The starting design was a helical minibinder of 66 residues, and it sat with its second and third helices against a putative bacterial zinc-binding cytidine and deoxycytidylate deaminase.

The target's sequence was: MTDADLHWLRATFDLARRARGRGDTACGSILVDAGGNLLQEGEDTDITQNDVTAHAELNVVREAARHFGPEVLAAATLYTSTEPCAMCAGAIYWAGVRRVVFGASLARLHDVFGHASDGPALLVPCRDVFERGTQRVEVVGPVLEDEAIHLHGDPPNQPDNPA

The binder began as: SDEVERKLQEAAEYFVAAGIEPQQELPNQIRDYVKELFADSGLSDLELSRKQLEVYRRTQELKAAQ

Co-folded model of the target and the binder:
Amino acid sequence: MTDADLHWLRATFDLARRARGRGDTACGSILVDAGGNLLQEGEDTDITQNDVTAHAELNVVREAARHFGPEVLAAATLYTSTEPCAMCAGAIYWAGVRRVVFGASLARLHDVFGHASDGPALLVPCRDVFERGTQRVEVVGPVLEDEAIHLHGDPPNQPDNPA
Amino acid sequence: SDEVERKLQEAAEYFVAAGIEPQQELPNQIRDYVKELFADSGLSDLELSRKQLEVYRRTQELKAAQ
Repeated sequence: MTDADLHWLRATFDLARRARGRGDTACGSILVDAGGNLLQEGEDTDITQNDVTAHAELNVVREAARHFGPEVLAAATLYTSTEPCAMCAGAIYWAGVRRVVFGASLARLHDVFGHASDGPALLVPCRDVFERGTQRVEVVGPVLEDEAIHLHGDPPNQPDNPA
Repeated sequence: SDEVERKLQEAAEYFVAAGIEPQQELPNQIRDYVKELFADSGLSDLELSRKQLEVYRRTQELKAAQ
């Protein structure tokens, strides 16, 4: 975990805020090469584009793979404000990206927000997906998790509700 | 702005003419060029990184159009 990692991860938080302000899911992602050069940034556009696959991570790696070759992508790091779901972990893997740094874990987001939500949740840890690949993917996270959680809104104010 | 747009386009045309291999030298040379081109602008490191990416993209698009 380096100062450069914190710099880029915090930049994804700004992208997540923009996505949420637009009405999309609060997630931002940034791909950076081994030399510290920005390769691609992206936000969730799932709601505004009416596209269930338009997560920040998928948007980034789909676009980046059109512009950069496999050697560059294999040495790159994907920074993302929220742990990739299983769909995005697969996209990251197939794009050839081999290092991921994430903010808020899916498990923690579900613990904080999921009980007040009727929507589906896909809680497979991204590490579980990557461990089943034939190529190693380094995962760093959660990082700055309390800050990253708040990108999704204020945690519910209510105490554990008596049932 | 019009000035930022002109600078980005001129940079991309410069790197097309230079013929530098995109996947090895080009990103680093664009980074250095953009830092100089925008030296008096007050841009943050993140903003400079975005300009670098934009020049890279335009360079690649112009090369593909040839």

The structures were all predictions, and the effect of each substitution was inferred from them rather than measured. On the binder's second helix, Pro27, Asn28 and Arg31 gathered around Asn37 in a target loop. Along its third, Leu46 met the target's Ala11, Ser49 and Leu53 lay against Leu38, Arg50 paired with Glu41, Gln52 reached Asn37, and Tyr56 rested on Phe68.

We began with glutamate in place of Gln23, which grazed the target's Val72, and tryptophan in place of Arg57, which engaged its Gln40, Glu63 and His67. With both introduced, the binder was predicted to bind more tightly, and both were kept. Glu23 made no lasting contact, while Trp57 lay against the target's His67 and Phe68. Aromatic packing may have made up for the lost polar bonds, but this design could not separate the two substitutions.

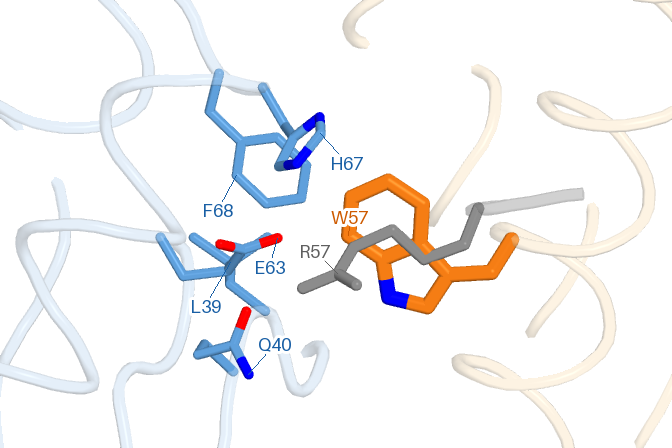
Tryptophan in place of Arg57 near the target's Glu63, His67 and Phe68, with the old side chain gray, the new one orange and target residues blue. Throughout, dashed lines are the polar contacts of just the one model drawn; the text counts only contacts that most of the models share.

Next came glutamine in place of Glu23, which had no stable partner. The predicted outcome was a loss of affinity. Glutamine found no partner either, so glutamate apparently helped in this setting, for reasons the contacts did not reveal.

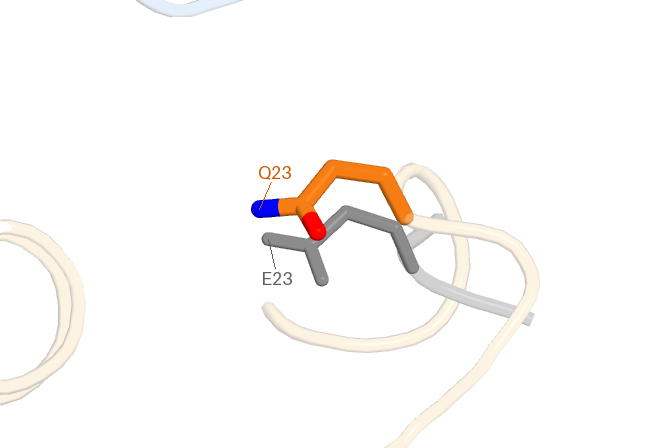
Glutamine in place of Glu23, with no target residue near enough to draw.

We then tried phenylalanine in place of Gln24, which brushed the target's Glu71, and threonine in place of Arg50, which formed a salt bridge with its Glu41 while lying near the like-charged Arg18. Affinity was estimated to be far below that of the best design so far. No reliable binding arrangement emerged. Threonine could not have kept the salt bridge, though the phenylalanine may also have been responsible.

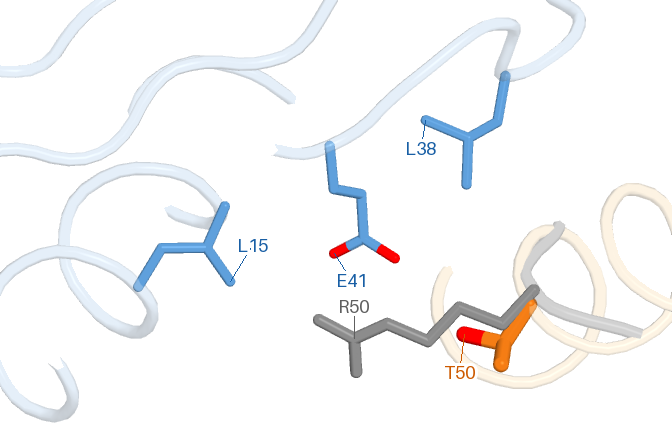
Threonine in place of Arg50, overlaid on the earlier pose, beside the target's Leu15, Leu38 and Glu41.

Glutamine went in place of Arg31, which hydrogen-bonded to the target's Asn37 and the backbone of Gly35. This binder was expected to stick much less well, and could not be placed with confidence. Arginine's reach and hydrogen-bond donors probably suited that loop better.

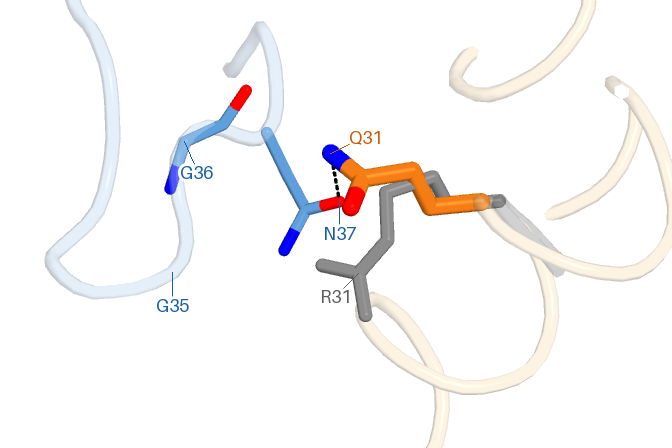
Glutamine in place of Arg31, by the target's Gly35, Gly36 and Asn37.

Another design put glutamine in place of Leu53, which nestled against the target's Leu38 and Leu39. Predicted binding deteriorated sharply. The binder's position became uncertain, plausibly because a polar amide made a poor partner for leucines.

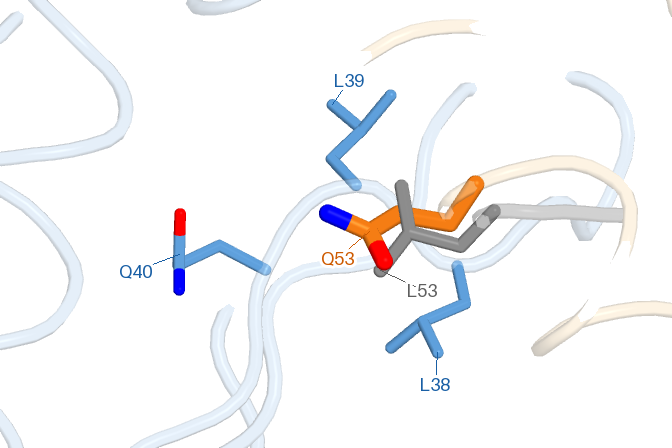
Glutamine in place of Leu53, facing the target's Leu38, Leu39 and Gln40.

Then came tryptophan in place of Tyr56, which rested on the target's Phe68. With it, the binder became weaker in the prediction. The larger ring touched His67 as well as Phe68, and the binder's Gln52 gained a hydrogen bond to Asn37. Those extra contacts did not account for the loss, and tyrosine stayed.

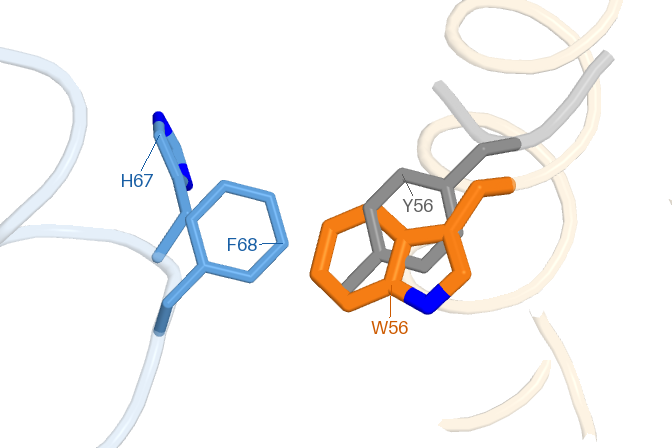
Tryptophan in place of Tyr56, next to the target's His67 and Phe68.

We tried methionine in place of Gln52, which in the best design so far only skimmed the target's Asn37 and Leu38. The computed result was a large loss of affinity. No dependable pose remained, a bigger effect than such light contact would suggest.

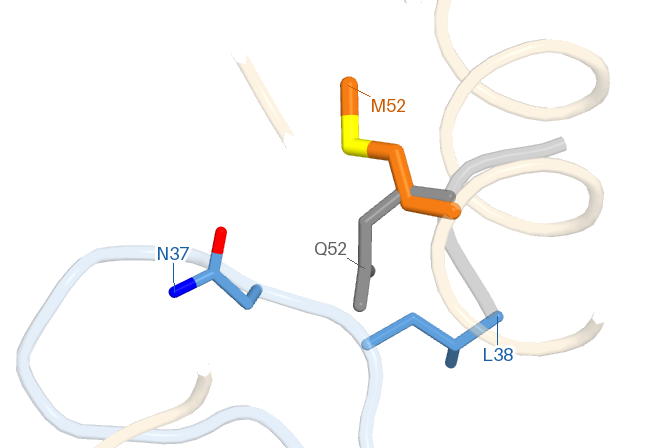
Methionine in place of Gln52, near the target's Asn37 and Leu38.

Lysine in place of Gln52 tested the same lightly touching position. Estimated affinity was far lower than for the best design so far, again without a trustworthy pose. Since a hydrophobic and a charged replacement fared alike, the neutral amide may have mattered beside the target's Asn37, though the contacts left this open.

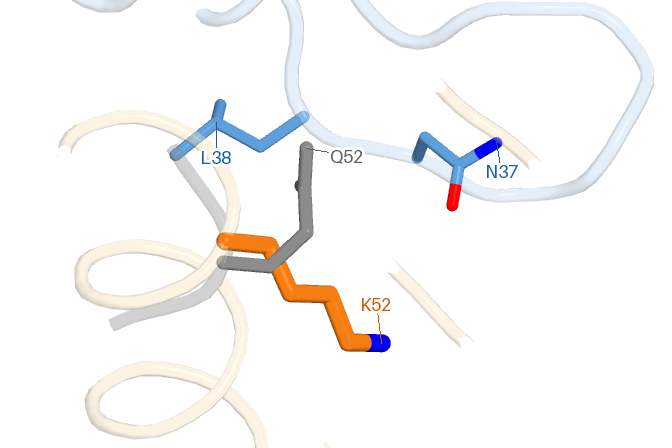
Lysine in place of Gln52, near the target's Asn37 and Leu38.

Next was leucine in place of Pro27, which leaned on the target's Asn37. This binder was predicted to stick better, and it became the best design so far. Leu27 reached the target's Leu39, Phe68 and Val72, probably burying hydrophobic surface that proline had missed. The binder's Glu23 now lay against Phe68 and Val72 and bonded to the backbone of Gly69. That came despite the loss of the Arg31 hydrogen bond to the target's Asn37, and of packing by Leu46 on its Ala11 and Arg50 on its Glu41.

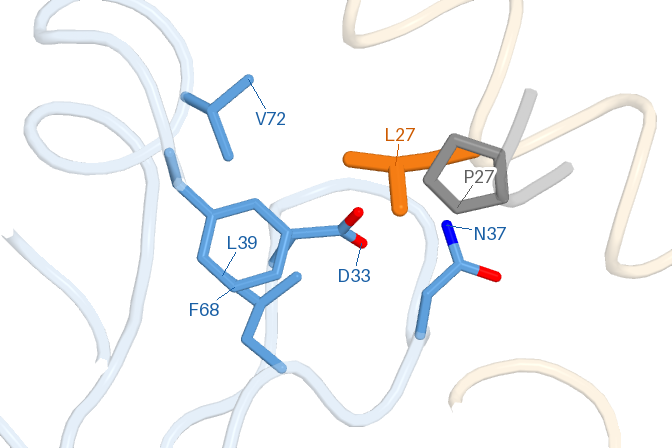
Leucine in place of Pro27, among the target's Asn37, Leu39, Phe68 and Val72.

We returned to glutamine in place of Glu23, which now touched the target's Phe68, Gly69 and Val72. Modelled binding improved, and glutamine was carried forward. It kept those contacts and added a hydrogen bond to the target's His67 backbone, while the binder's Leu46 regained Ala11 and Leu27 let go of Val72. An amide can donate a hydrogen bond to a backbone carbonyl, which a carboxylate cannot. The substitution that had hurt earlier helped here, apparently because Leu27 had brought this position against the target.

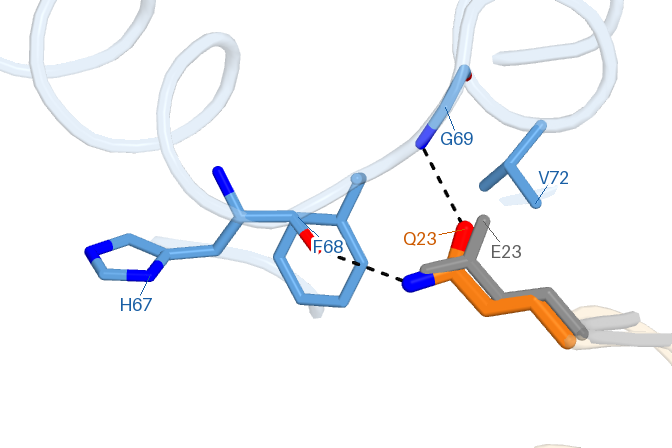
Glutamine in place of Glu23, beside the target's His67, Phe68, Gly69 and Val72.

Then we put glutamate in place of Gln60, which had no persistent contact with the target. The binder was predicted to be neither tighter nor weaker. Glutamate also stayed clear of the target, which likely explained the indifference, and Gln60 was retained.

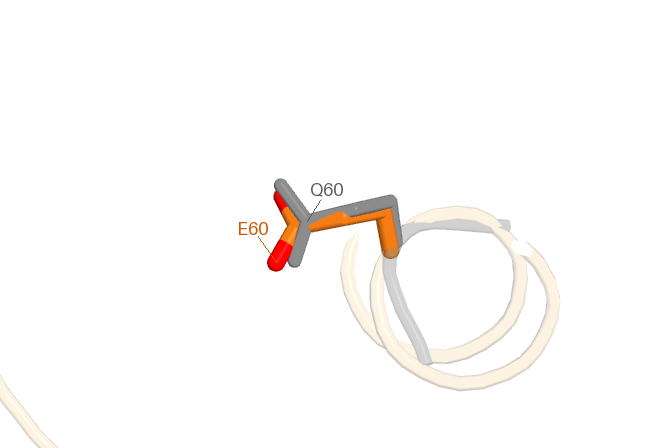
Glutamate in place of Gln60, with no target residue within drawing range.

One design combined alanine in place of Leu27, which touched the target's Leu39 and Phe68, with methionine in place of Leu53, which touched its Leu38 and Leu39. The prediction was a loss of affinity. Ala27 reached only Asn37, whereas Met53 kept both target leucines and added Gln40. The binder's Arg31, Gln52 and Trp57 gained hydrogen bonds. Lost hydrophobic packing at position 27 was a plausible cause, but neither substitution was tested alone.

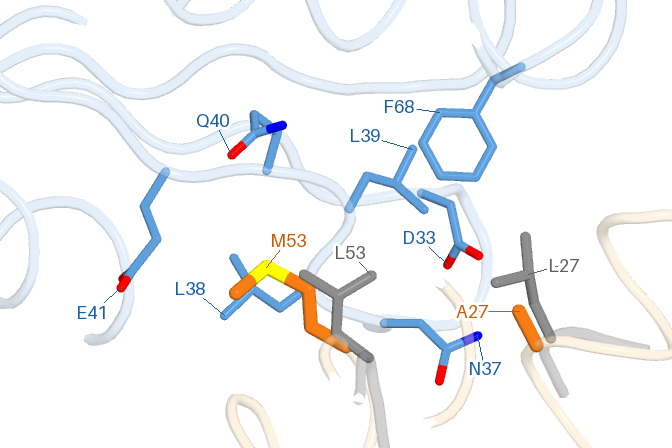
Alanine in place of Leu27 and methionine in place of Leu53, with the target's Asn37, Leu38, Leu39, Gln40 and Phe68.

We next tried methionine in place of Leu27, at that same contact with the target's Leu39 and Phe68. Its estimated affinity fell below that of the best design so far. Met27 settled on Asn37 instead, to which the binder's Gln52 also formed a hydrogen bond. Hydrophobicity alone seemed insufficient, and leucine's branched shape probably fitted better.

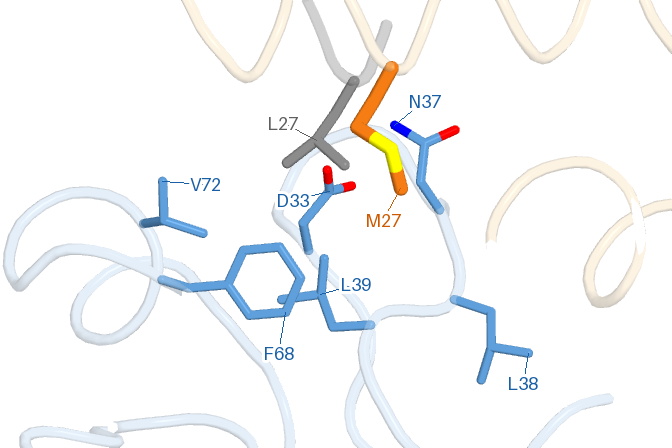
Methionine in place of Leu27, near the target's Asn37, Leu39, Phe68 and Val72.

Glutamate went in place of Arg31, which bonded to the target's Gly35 backbone and lay against Asn37. This binder was expected to hold on less well. Glu31 still touched Asn37 but lost the backbone bond. Together with the earlier glutamine, this suggested that the loop preferred a long hydrogen-bond donor.

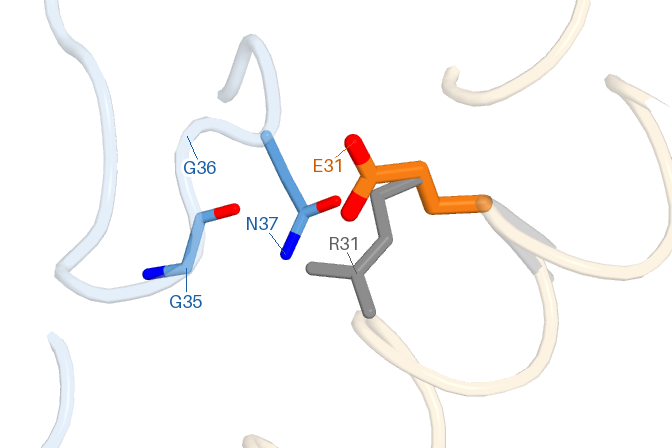
Glutamate in place of Arg31, by the target's Gly35, Gly36 and Asn37.

Then came serine in place of Gln23, which bonded to the target's backbone at His67 and Gly69 and lay against Phe68 and Val72. Computed binding fell steeply. Serine, presumably too short, kept none of this. The binder's Leu27 also slipped from Leu39 and Phe68 to Asn37, hinting that positions 23 and 27 held each other in place.

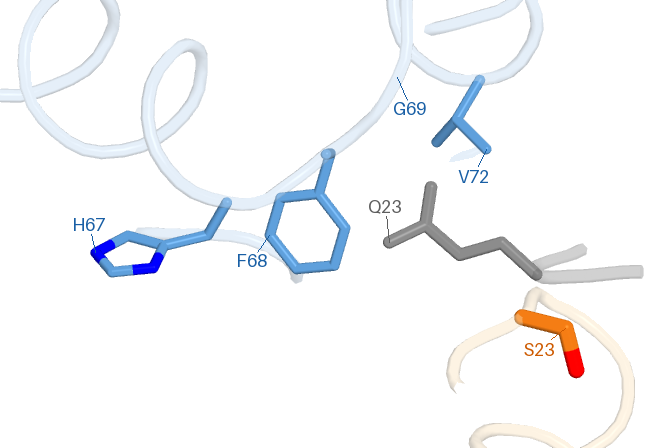
Serine in place of Gln23, opposite the target's His67, Phe68, Gly69 and Val72.

We put glutamine in place of Leu27, the partner of the target's Leu39 and Phe68. With that substitution, the binder was modelled as much weaker. Gln27 turned to Asn37, and new contacts from the binder's Arg31, Gln52 and Trp57 did not compensate. A polar side chain was probably ill suited to the hydrophobic patch.

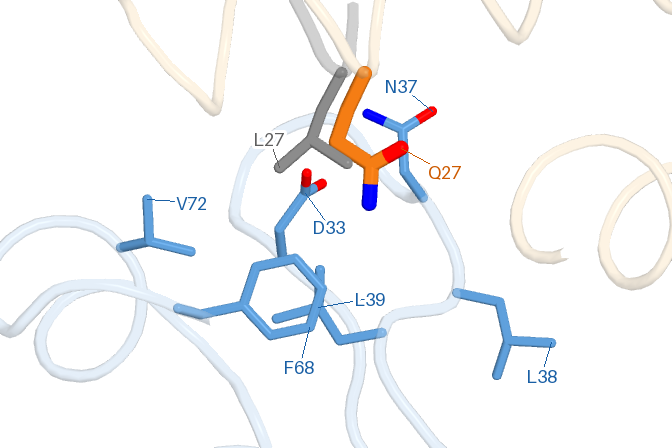
Glutamine in place of Leu27, near the target's Asn37, Leu39, Phe68 and Val72.

Aspartate in place of Gln23 revisited the contact with the target's His67, Phe68, Gly69 and Val72. The predicted outcome was a large drop in affinity. Asp23 only grazed those residues, likely because it was both shorter and unable to donate hydrogen bonds.

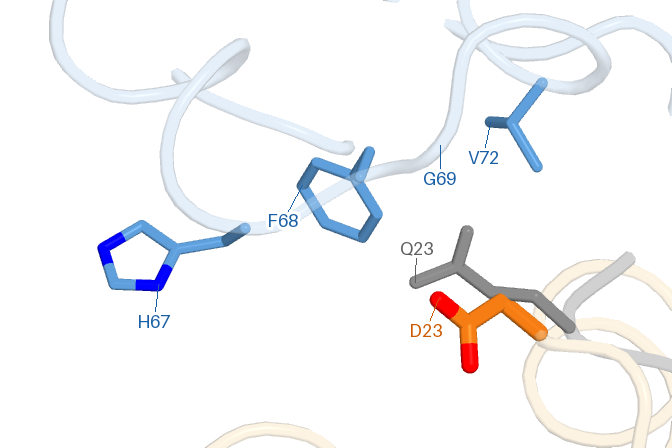
Aspartate in place of Gln23, opposite the target's His67, Phe68, Gly69 and Val72.

We also tried proline in place of Leu53, which sat on the target's Leu38 and Leu39. Affinity was estimated to be far lower than for the best design so far. No convincing pose was found. Proline probably disturbed the third helix as well as removing leucine's packing.

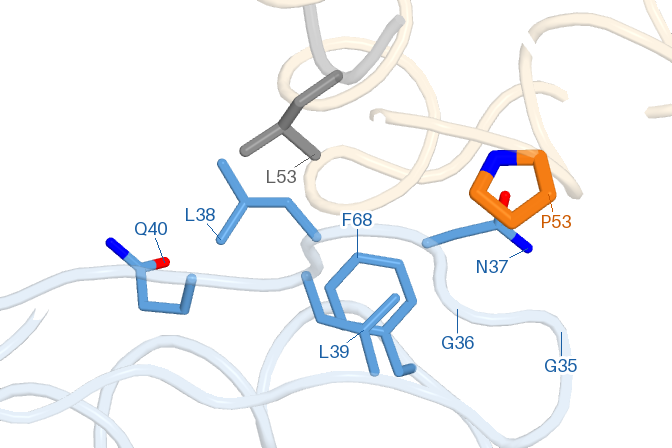
Proline in place of Leu53, overlaid on the earlier pose, near the target's Leu38, Leu39 and Gln40.

The best design overall was the one in which glutamine returned to position 23 alongside Leu27: SDEVERKLQEAAEYFVAAGIEPQQELLNQIRDYVKELFADSGLSDLELSRKQLEVYWRTQELKAAQ

It differed from the start only by Leu27 and Trp57, yet it was predicted to bind far better, with a confidently modelled interface.

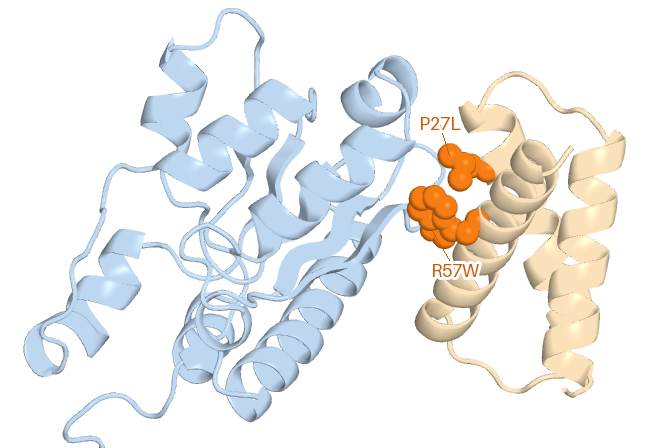
The final complex, with the target pale blue, the binder pale orange and the side chains that differ from the start as orange spheres.

So what did this target want? The predictions favored hydrophobic cover for its Leu38, Leu39 and Phe68, supplied by leucines at binder positions 27 and 53 and tyrosine at 56. Around that core they favored polar side chains with enough reach: Arg31 for the target's Gly35 backbone and, once Leu27 was present, Gln23 for its His67 and Gly69 backbone. Gln52 was worth keeping despite its light contact. The binder's Trp57 on His67, Arg50 with Glu41, Gln24 with Asp33 and Asn28 with Asn37 also contributed contacts, though their individual worth was never isolated.

The predictions argued against short side chains at binder position 23, polar ones at 27 or 53, proline at 53, and giving up arginine at 31. Even methionine at 27 and tryptophan at 56 fared worse, so a good fit appeared to matter more than hydrophobicity or size alone.